The target is the Retrotransposon Copia-like N-terminal domain-containing protein from Aphanomyces invadans.

Target sequence: MTSIVPAVKLTEQNYLSWKTYFQGRMMSKGLLGTITDPTTTTTDQKQKAMGILIETLDPSQYRHVQDNYEVTLAYDALKTHHEPTTKIDRIEVSKEWAKLTWNPRQESLPDFIHRFDQLKTRLNEVGINETT

Starting minibinder: SHRRRVARTRDRRGNVVTVLRDDDGRLWLEVRLADGLVQVGALPDRDYSSVERVREDDNIRIVPIYRDGVRRLVINMYRENGDPIVTMRILN

The two are predicted to dock like this:
Amino acid sequence: MTSIVPAVKLTEQNYLSWKTYFQGRMMSKGLLGTITDPTTTTTDQKQKAMGILIETLDPSQYRHVQDNYEVTLAYDALKTHHEPTTKIDRIEVSKEWAKLTWNPRQESLPDFIHRFDQLKTRLNEVGINETT
Amino acid sequence: SHRRRVARTRDRRGNVVTVLRDDDGRLWLEVRLADGLVQVGALPDRDYSSVERVREDDNIRIVPIYRDGVRRLVINMYRENGDPIVTMRILN
């Protein structure tokens, strides 16, 4: 039986989607307590949870967890790295979307449409619904 | 290829924006400025398979917005089901 959420590997650009996927995987295995209430979970549960965590990382993210063999600390390291960056990215993308303007004297319409499409993709990646 | 007009609007300065559909169902945007400059570009052909089947019933709404002495034409285009196609602001 396949998940309704596609498999997600964590990168610098998809933390929110990854967090949802990872938490869903952990809940399905009965392991979410290793993050939310680690004093009530066994070493075996924590080792299984750490395996899942590593499986969901793009290799670019290994440097954030390579010195942490405990899943709670590894998850907290990823959270600390990504949560401020994600908020900054959302603000910056929102500002660029609000300012997106075409000067037909200085830029071709195809080039502008390309910029629009790229920025729309960034909006989706940072979890912003398209609005005016 | 033949392109048919799907929607058109004109701002107060005489700039005209036209959305066209070609024989393959692809949407095109034509911008004609009041001084005669014309630019044309294909709209993104993202995964809109339903667009190709139902292009005749697309609901396209073009909304001009002007603010702060810098005139901008905002183009909001939507499919009949409400899905956005493009939003752009044109410095006029």

All structures and binding effects here are computed rather than measured, so they could be mistaken.

Q: The starting design is our incumbent, the best so far. What does changing its N15->L do to predicted binding?

A: Essentially nothing. Neither asparagine nor leucine makes steady contact with the target from this spot on strand 2.

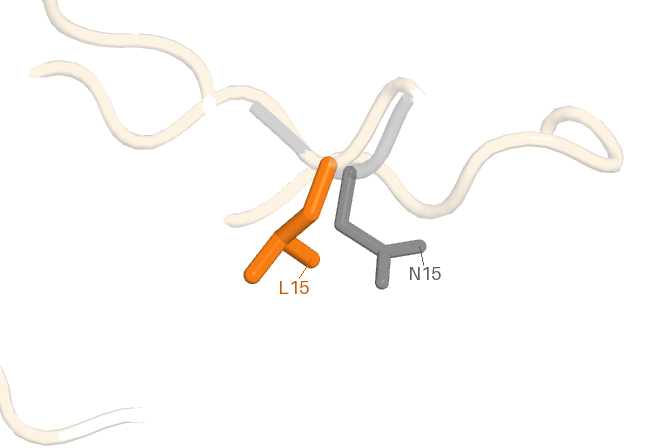
N15->L, with no target residue close enough to draw; close-ups show old side chains in gray, new ones in orange and target residues in blue. Throughout, dashed lines are the polar contacts of just the one model drawn; only those that persist from model to model count as bonds in the text.

Q: True or false: L43->D is predicted to bind less tightly than the incumbent.

A: True, far less tightly. The binder's L43, in a loop, only grazes target I113, yet with aspartate no reliable pose emerges. A charge may be costly in this nonpolar spot.

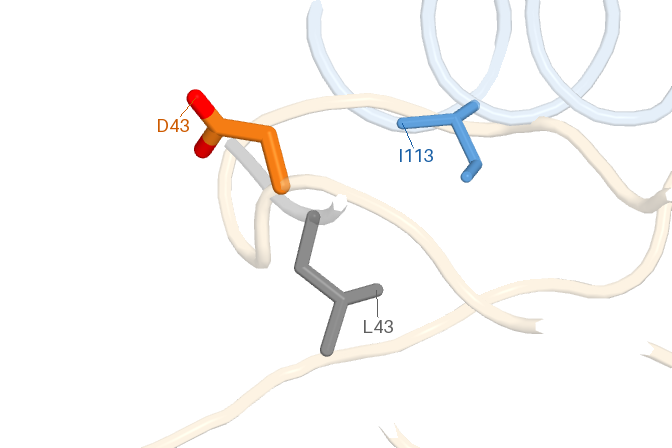
L43->D beside target I113, with the variant laid onto the earlier pose.

Q: Would T87->W be a step backward?

A: No, in the model it is more like standing still. Threonine on strand 8 brushes target W97 and F116. Tryptophan packs against target W97, E130 and T132 in a shifted pose, but the added contact brings no clear gain.

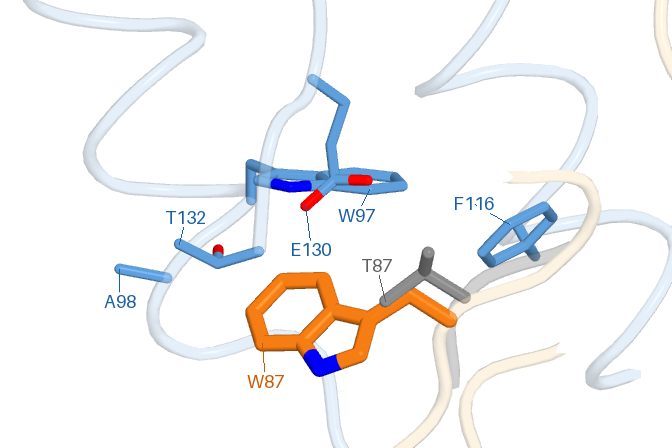
T87->W with target W97, A98, F116, E130 and T132.

Q: How is predicted binding affected by L91->M?

A: It isn't, really. The pose shifts, and this strand 8 residue rests on target T101 instead of N103. Its backbone hydrogen bond to target W102, which needs no particular side chain, survives.

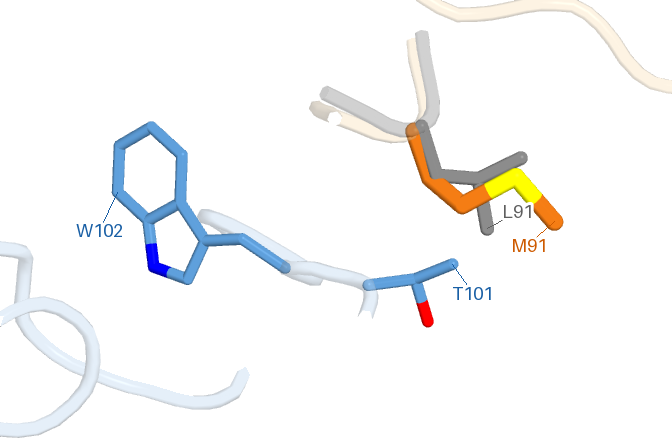
L91->M near target T101 and W102, with the old binder laid onto the new pose.

Q: Following R72->E + L91->I, how does the binder compare with the incumbent?

A: It is expected to bind comparably. Binder position 72, on strand 7, has no steady target contact with either charge. Isoleucine behaves like methionine, moving onto target T101 in a shifted pose and keeping the backbone bond to W102.

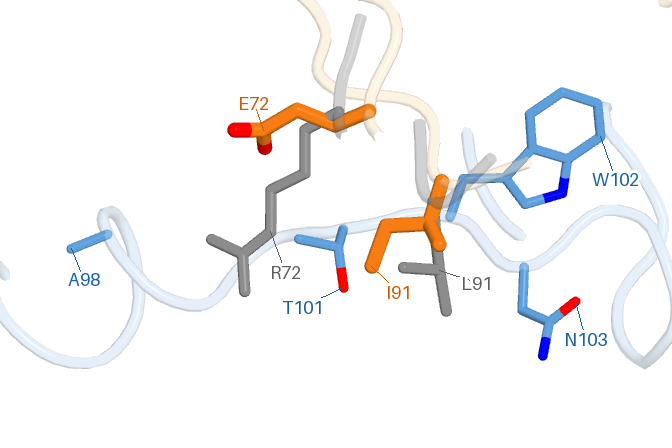
R72->E + L91->I with target A98, T101, W102 and N103.

Q: What consequence does L37->Y + I90->Q have?

A: Predicted binding weakens, and the pose becomes uncertain. The binder's L37, on strand 4, lay against target P104 and R105, and its I90, on strand 8, against W102 and P104. Either extra bulk or new polarity could spoil that nonpolar packing.

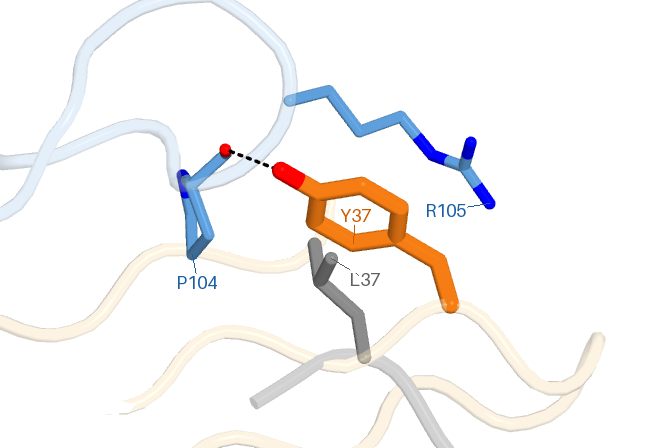
L37->Y with target P104 and R105.

Q: True or false: Q39->L loosens the modelled grip on the target.

A: True, drastically, with no dependable pose left. From strand 4, glutamine packs against target W102 and S108 and hydrogen-bonds to the backbone of P104, E107 and L109. Leucine has no amide to make those bonds, which probably explains the loss.

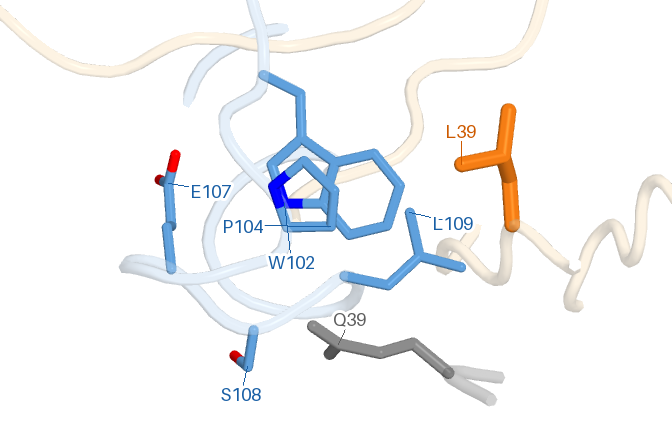
Q39->L laid onto the earlier pose, with target W102, P104, E107, S108 and L109.

Q: Would R89->S set this binder back?

A: No, the prediction holds level. Serine keeps strand 8's backbone bond to target W102 and adds contact with T101. The long, charged side chain seems dispensable in this pose.

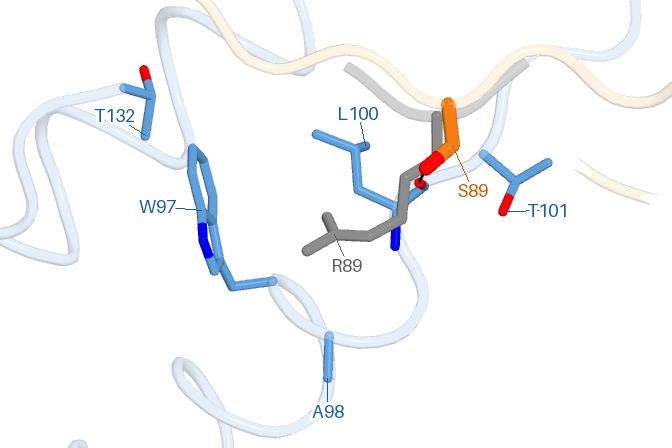
R89->S with target W97, A98, L100, T101 and T132.

Q: How is binding affected by L43->F?

A: Very negatively, the model says, and it cannot settle on a pose. Leucine's light touch on target I113 hardly explains this. Since aspartate and phenylalanine both fare badly, leucine's size and shape may matter, perhaps to the binder's own loop.

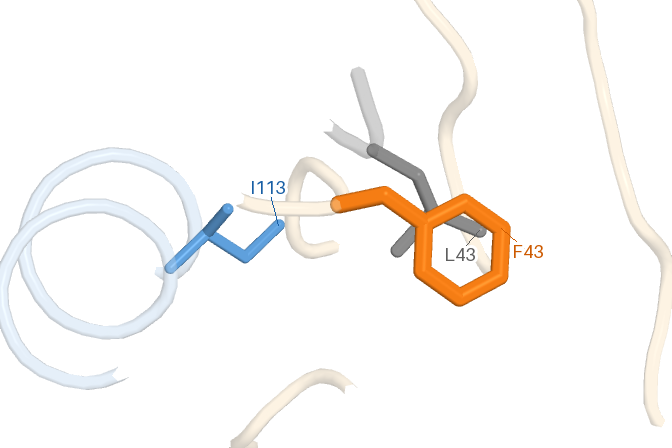
L43->F beside target I113, with the variant laid onto the earlier pose.

Q: With L91->T, how does the binder compare with the incumbent?

A: Predicted binding is similar. The pose shifts, and the position loses both its packing on target N103 and its backbone bond to W102. Even that bond is apparently not essential at this position.

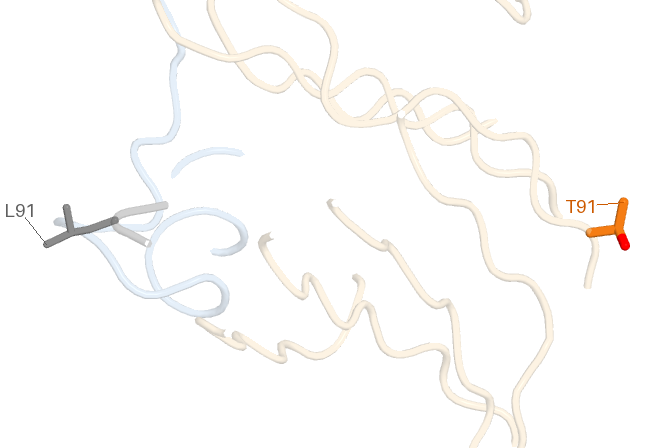
L91->T, with the old binder laid onto the new pose and no target residue close enough to draw.

Q: What does R53->I do to binding?

A: It strengthens predicted binding, and this candidate becomes the incumbent. Neither residue makes steady target contact from strand 5, so direct contacts offer no explanation. The pose is different, however. Isoleucine favors strands and may act indirectly through the binder's sheet.

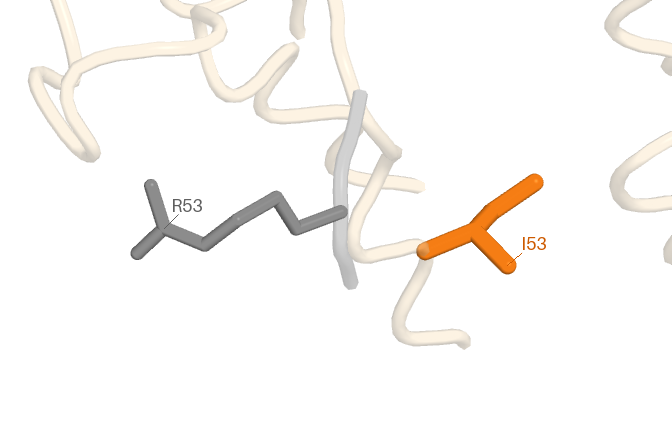
R53->I, with the old binder laid onto the new pose and no target residue close enough to draw.

Q: True or false: adding L91->R makes the new incumbent bind less tightly.

A: False; the two are predicted to be roughly equal. In the new pose the binder's L91 has no steady target contact, and arginine finds none either.

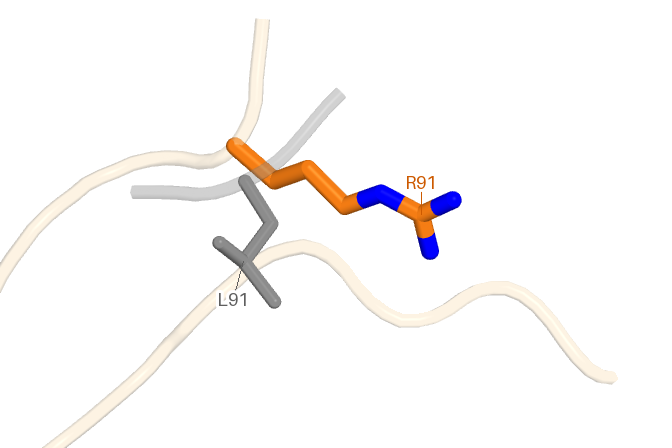
L91->R, with no target residue close enough to draw.

Q: Would D35->A + L37->M be a step backward?

A: Yes, a large one in the prediction, leaving no trustworthy pose. The binder's loop residue D35 formed a salt bridge with target R105, while its L37 packed against that same arginine. Alanine removes the charge and methionine reshapes the packing; their effects cannot be separated.

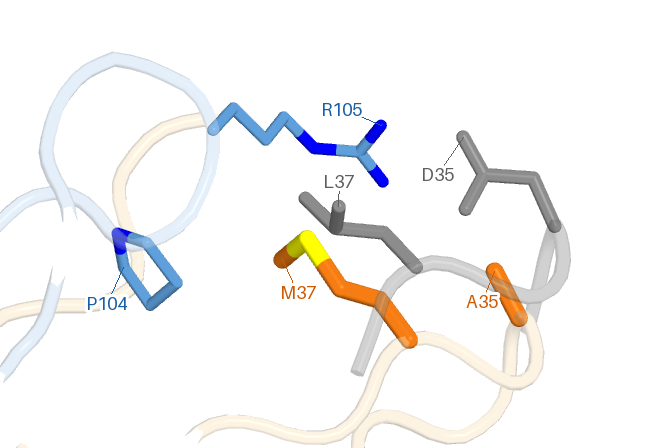
D35->A + L37->M with target P104 and R105.

Q: How is binding affected by W28->Y + P84->V?

A: Positively, by prediction, and both changes enter the incumbent. Binder position 28, on strand 3, makes no steady target contact either way. On strand 8, proline packed against target P104, whereas valine only skims W102, N103 and P104. The binder's I90 also leaves target W97. These contacts don't explain the gain. Valine may suit a strand better than proline, but neither change is tested alone.

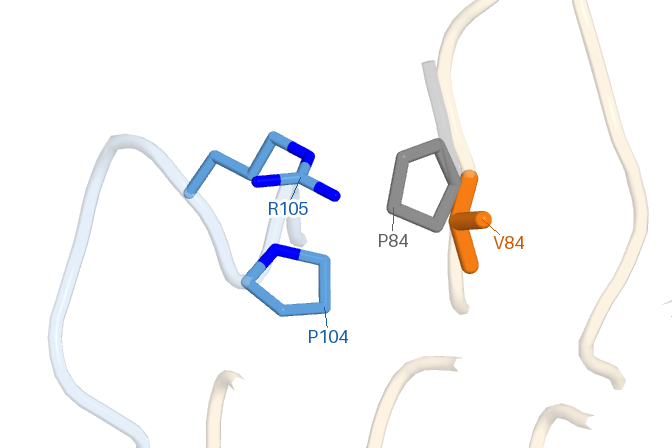
P84->V with target P104 and R105.

Q: Following L37->I + V84->A, where does the binder stand against the incumbent?

A: It is predicted to bind far worse. Isoleucine keeps leucine's contact with target R105 but loses P104. Alanine skims the same residues as valine, and the binder's R89 loses its packing and hydrogen bond with target W97. Poorer coverage of target P104 is a plausible cause, though either change could be responsible.

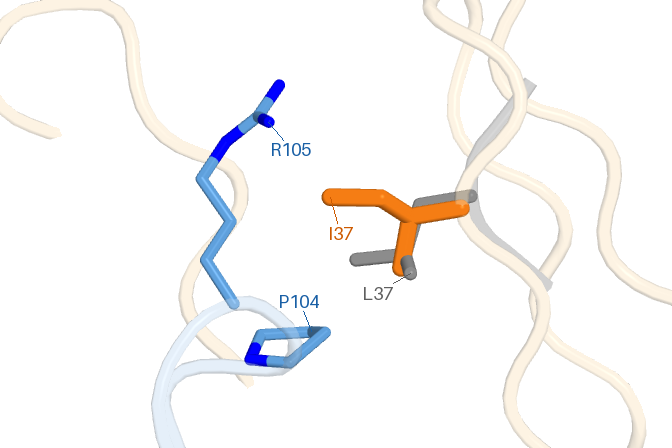
L37->I with target P104 and R105.

Q: What consequence does L91->R have on the present incumbent?

A: Predicted binding becomes stronger, and the change is kept. Leucine grazed target T131, and arginine grazes T132 as well. Elsewhere, binder V86 gains packing on target P104, while binder L73, I85 and R89 lose contacts with target F116, N103 and the W97 backbone, respectively. No single contact clearly accounts for the gain. This change was neutral before W28->Y + P84->V, so its value seems to depend on context.

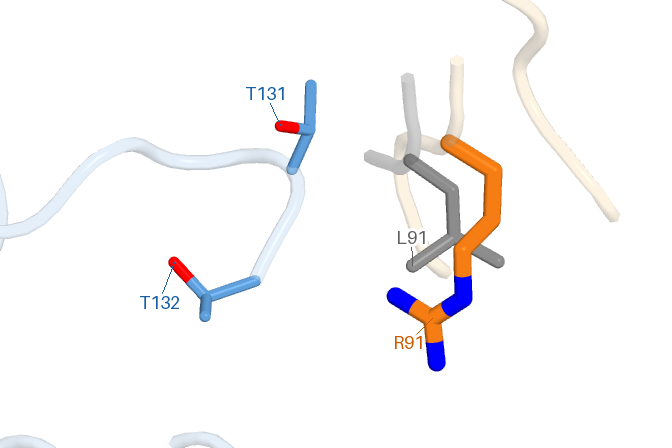
L91->R with target T131 and T132.

Q: True or false: L33->N is predicted to bind less tightly than the incumbent.

A: True, by a wide margin, and no convincing pose remains. Leucine on strand 3 packs against target R105. Short, polar asparagine is probably a poor partner for the nonpolar stem of that arginine.

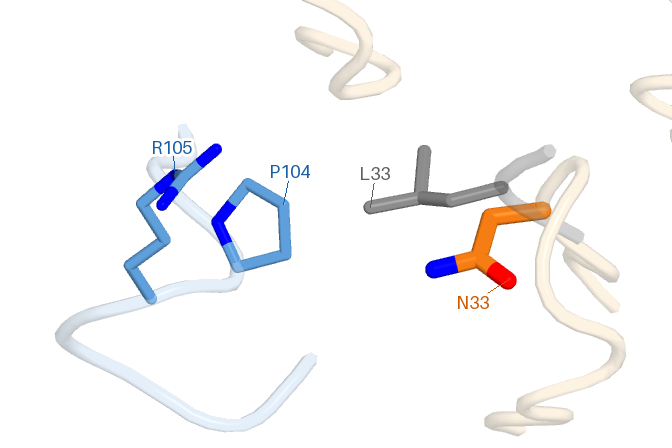
L33->N with target P104 and R105.

Q: Would L29->Y + G41->S be a step backward?

A: Yes, predicted binding falls sharply and the model cannot place the binder reliably. Its L29, on strand 3, packed against target L109, and its G41, on strand 4, brushed L109 and P110. Both replacements add bulk and a hydroxyl, so either might crowd this nonpolar patch.

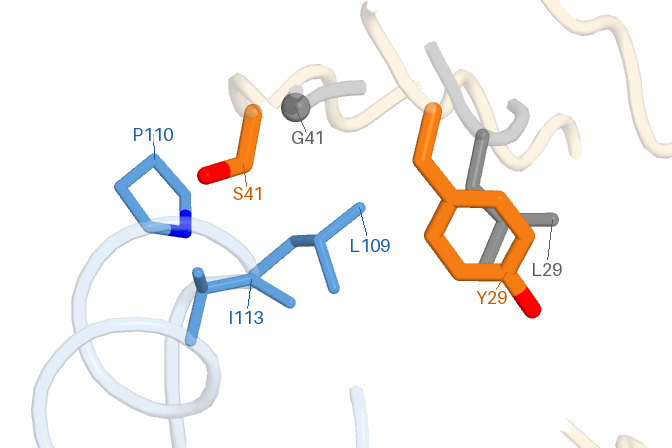
L29->Y + G41->S with target L109, P110 and I113.

Q: How is predicted binding affected by D45->E?

A: Negatively. Both acids form a salt bridge from this loop to target K120. With glutamate, binder L73 and I85 regain target F116 and N103, but binder L37 loses target P104. The longer side chain may nudge the binder into a poorer fit.

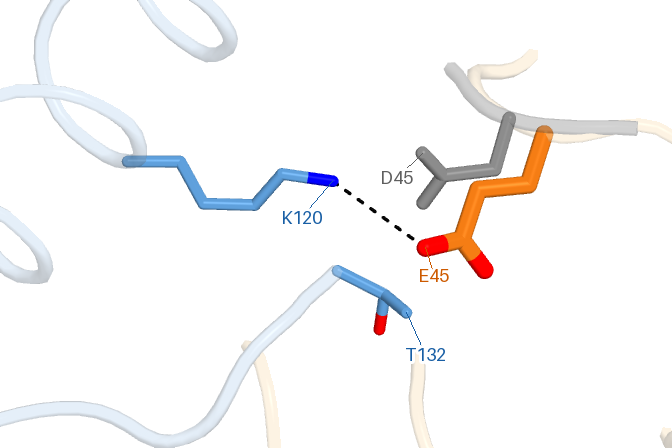
D45->E with target K120 and T132.

The best design carries W28->Y + R53->I + P84->V + L91->R. It is predicted to bind far better than the start, with a confidently modelled interface.

Final sequence: SHRRRVARTRDRRGNVVTVLRDDDGRLYLEVRLADGLVQVGALPDRDYSSVEIVREDDNIRIVPIYRDGVRRLVINMYRENGDVIVTMRIRN

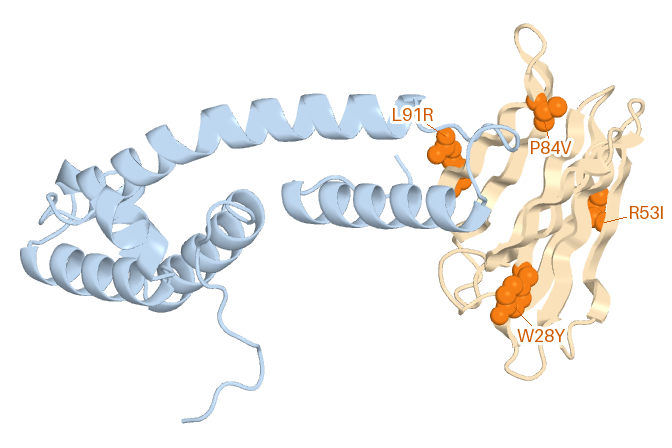
The final complex, with the target pale blue, the binder pale orange and side chains that differ from the start as orange spheres.

What does this target want? At its W102 to L109 stretch, the predictions favor a glutamine at binder position 39 to hydrogen-bond with the backbone, surrounded by aliphatic side chains. Binder V31 sits on target W102, L33 and L37 on R105 (L37 also on P104), and L29 on L109. Short acids supply salt bridges, binder D35 to target R105 and D45 to K120, while binder R71 pairs with target E130.

Along strand 8, binder V86 pairs its backbone with target W102, and nonpolar M88 and I90 between them cover target F112, I113 and F116, helped by binder P44. Position 91 tolerates varied side chains, with arginine favored in the final context.

The predictions argue against replacing binder Q39 with leucine, making L33 polar, giving position 43 a charge or an aromatic ring, or lengthening D45. They also discourage disturbing binder L29, D35, L37 and G41, though that evidence comes from paired changes. The predicted gains come from positions with little or no direct contact, so they favor keeping the central contacts and tuning the strands that support them.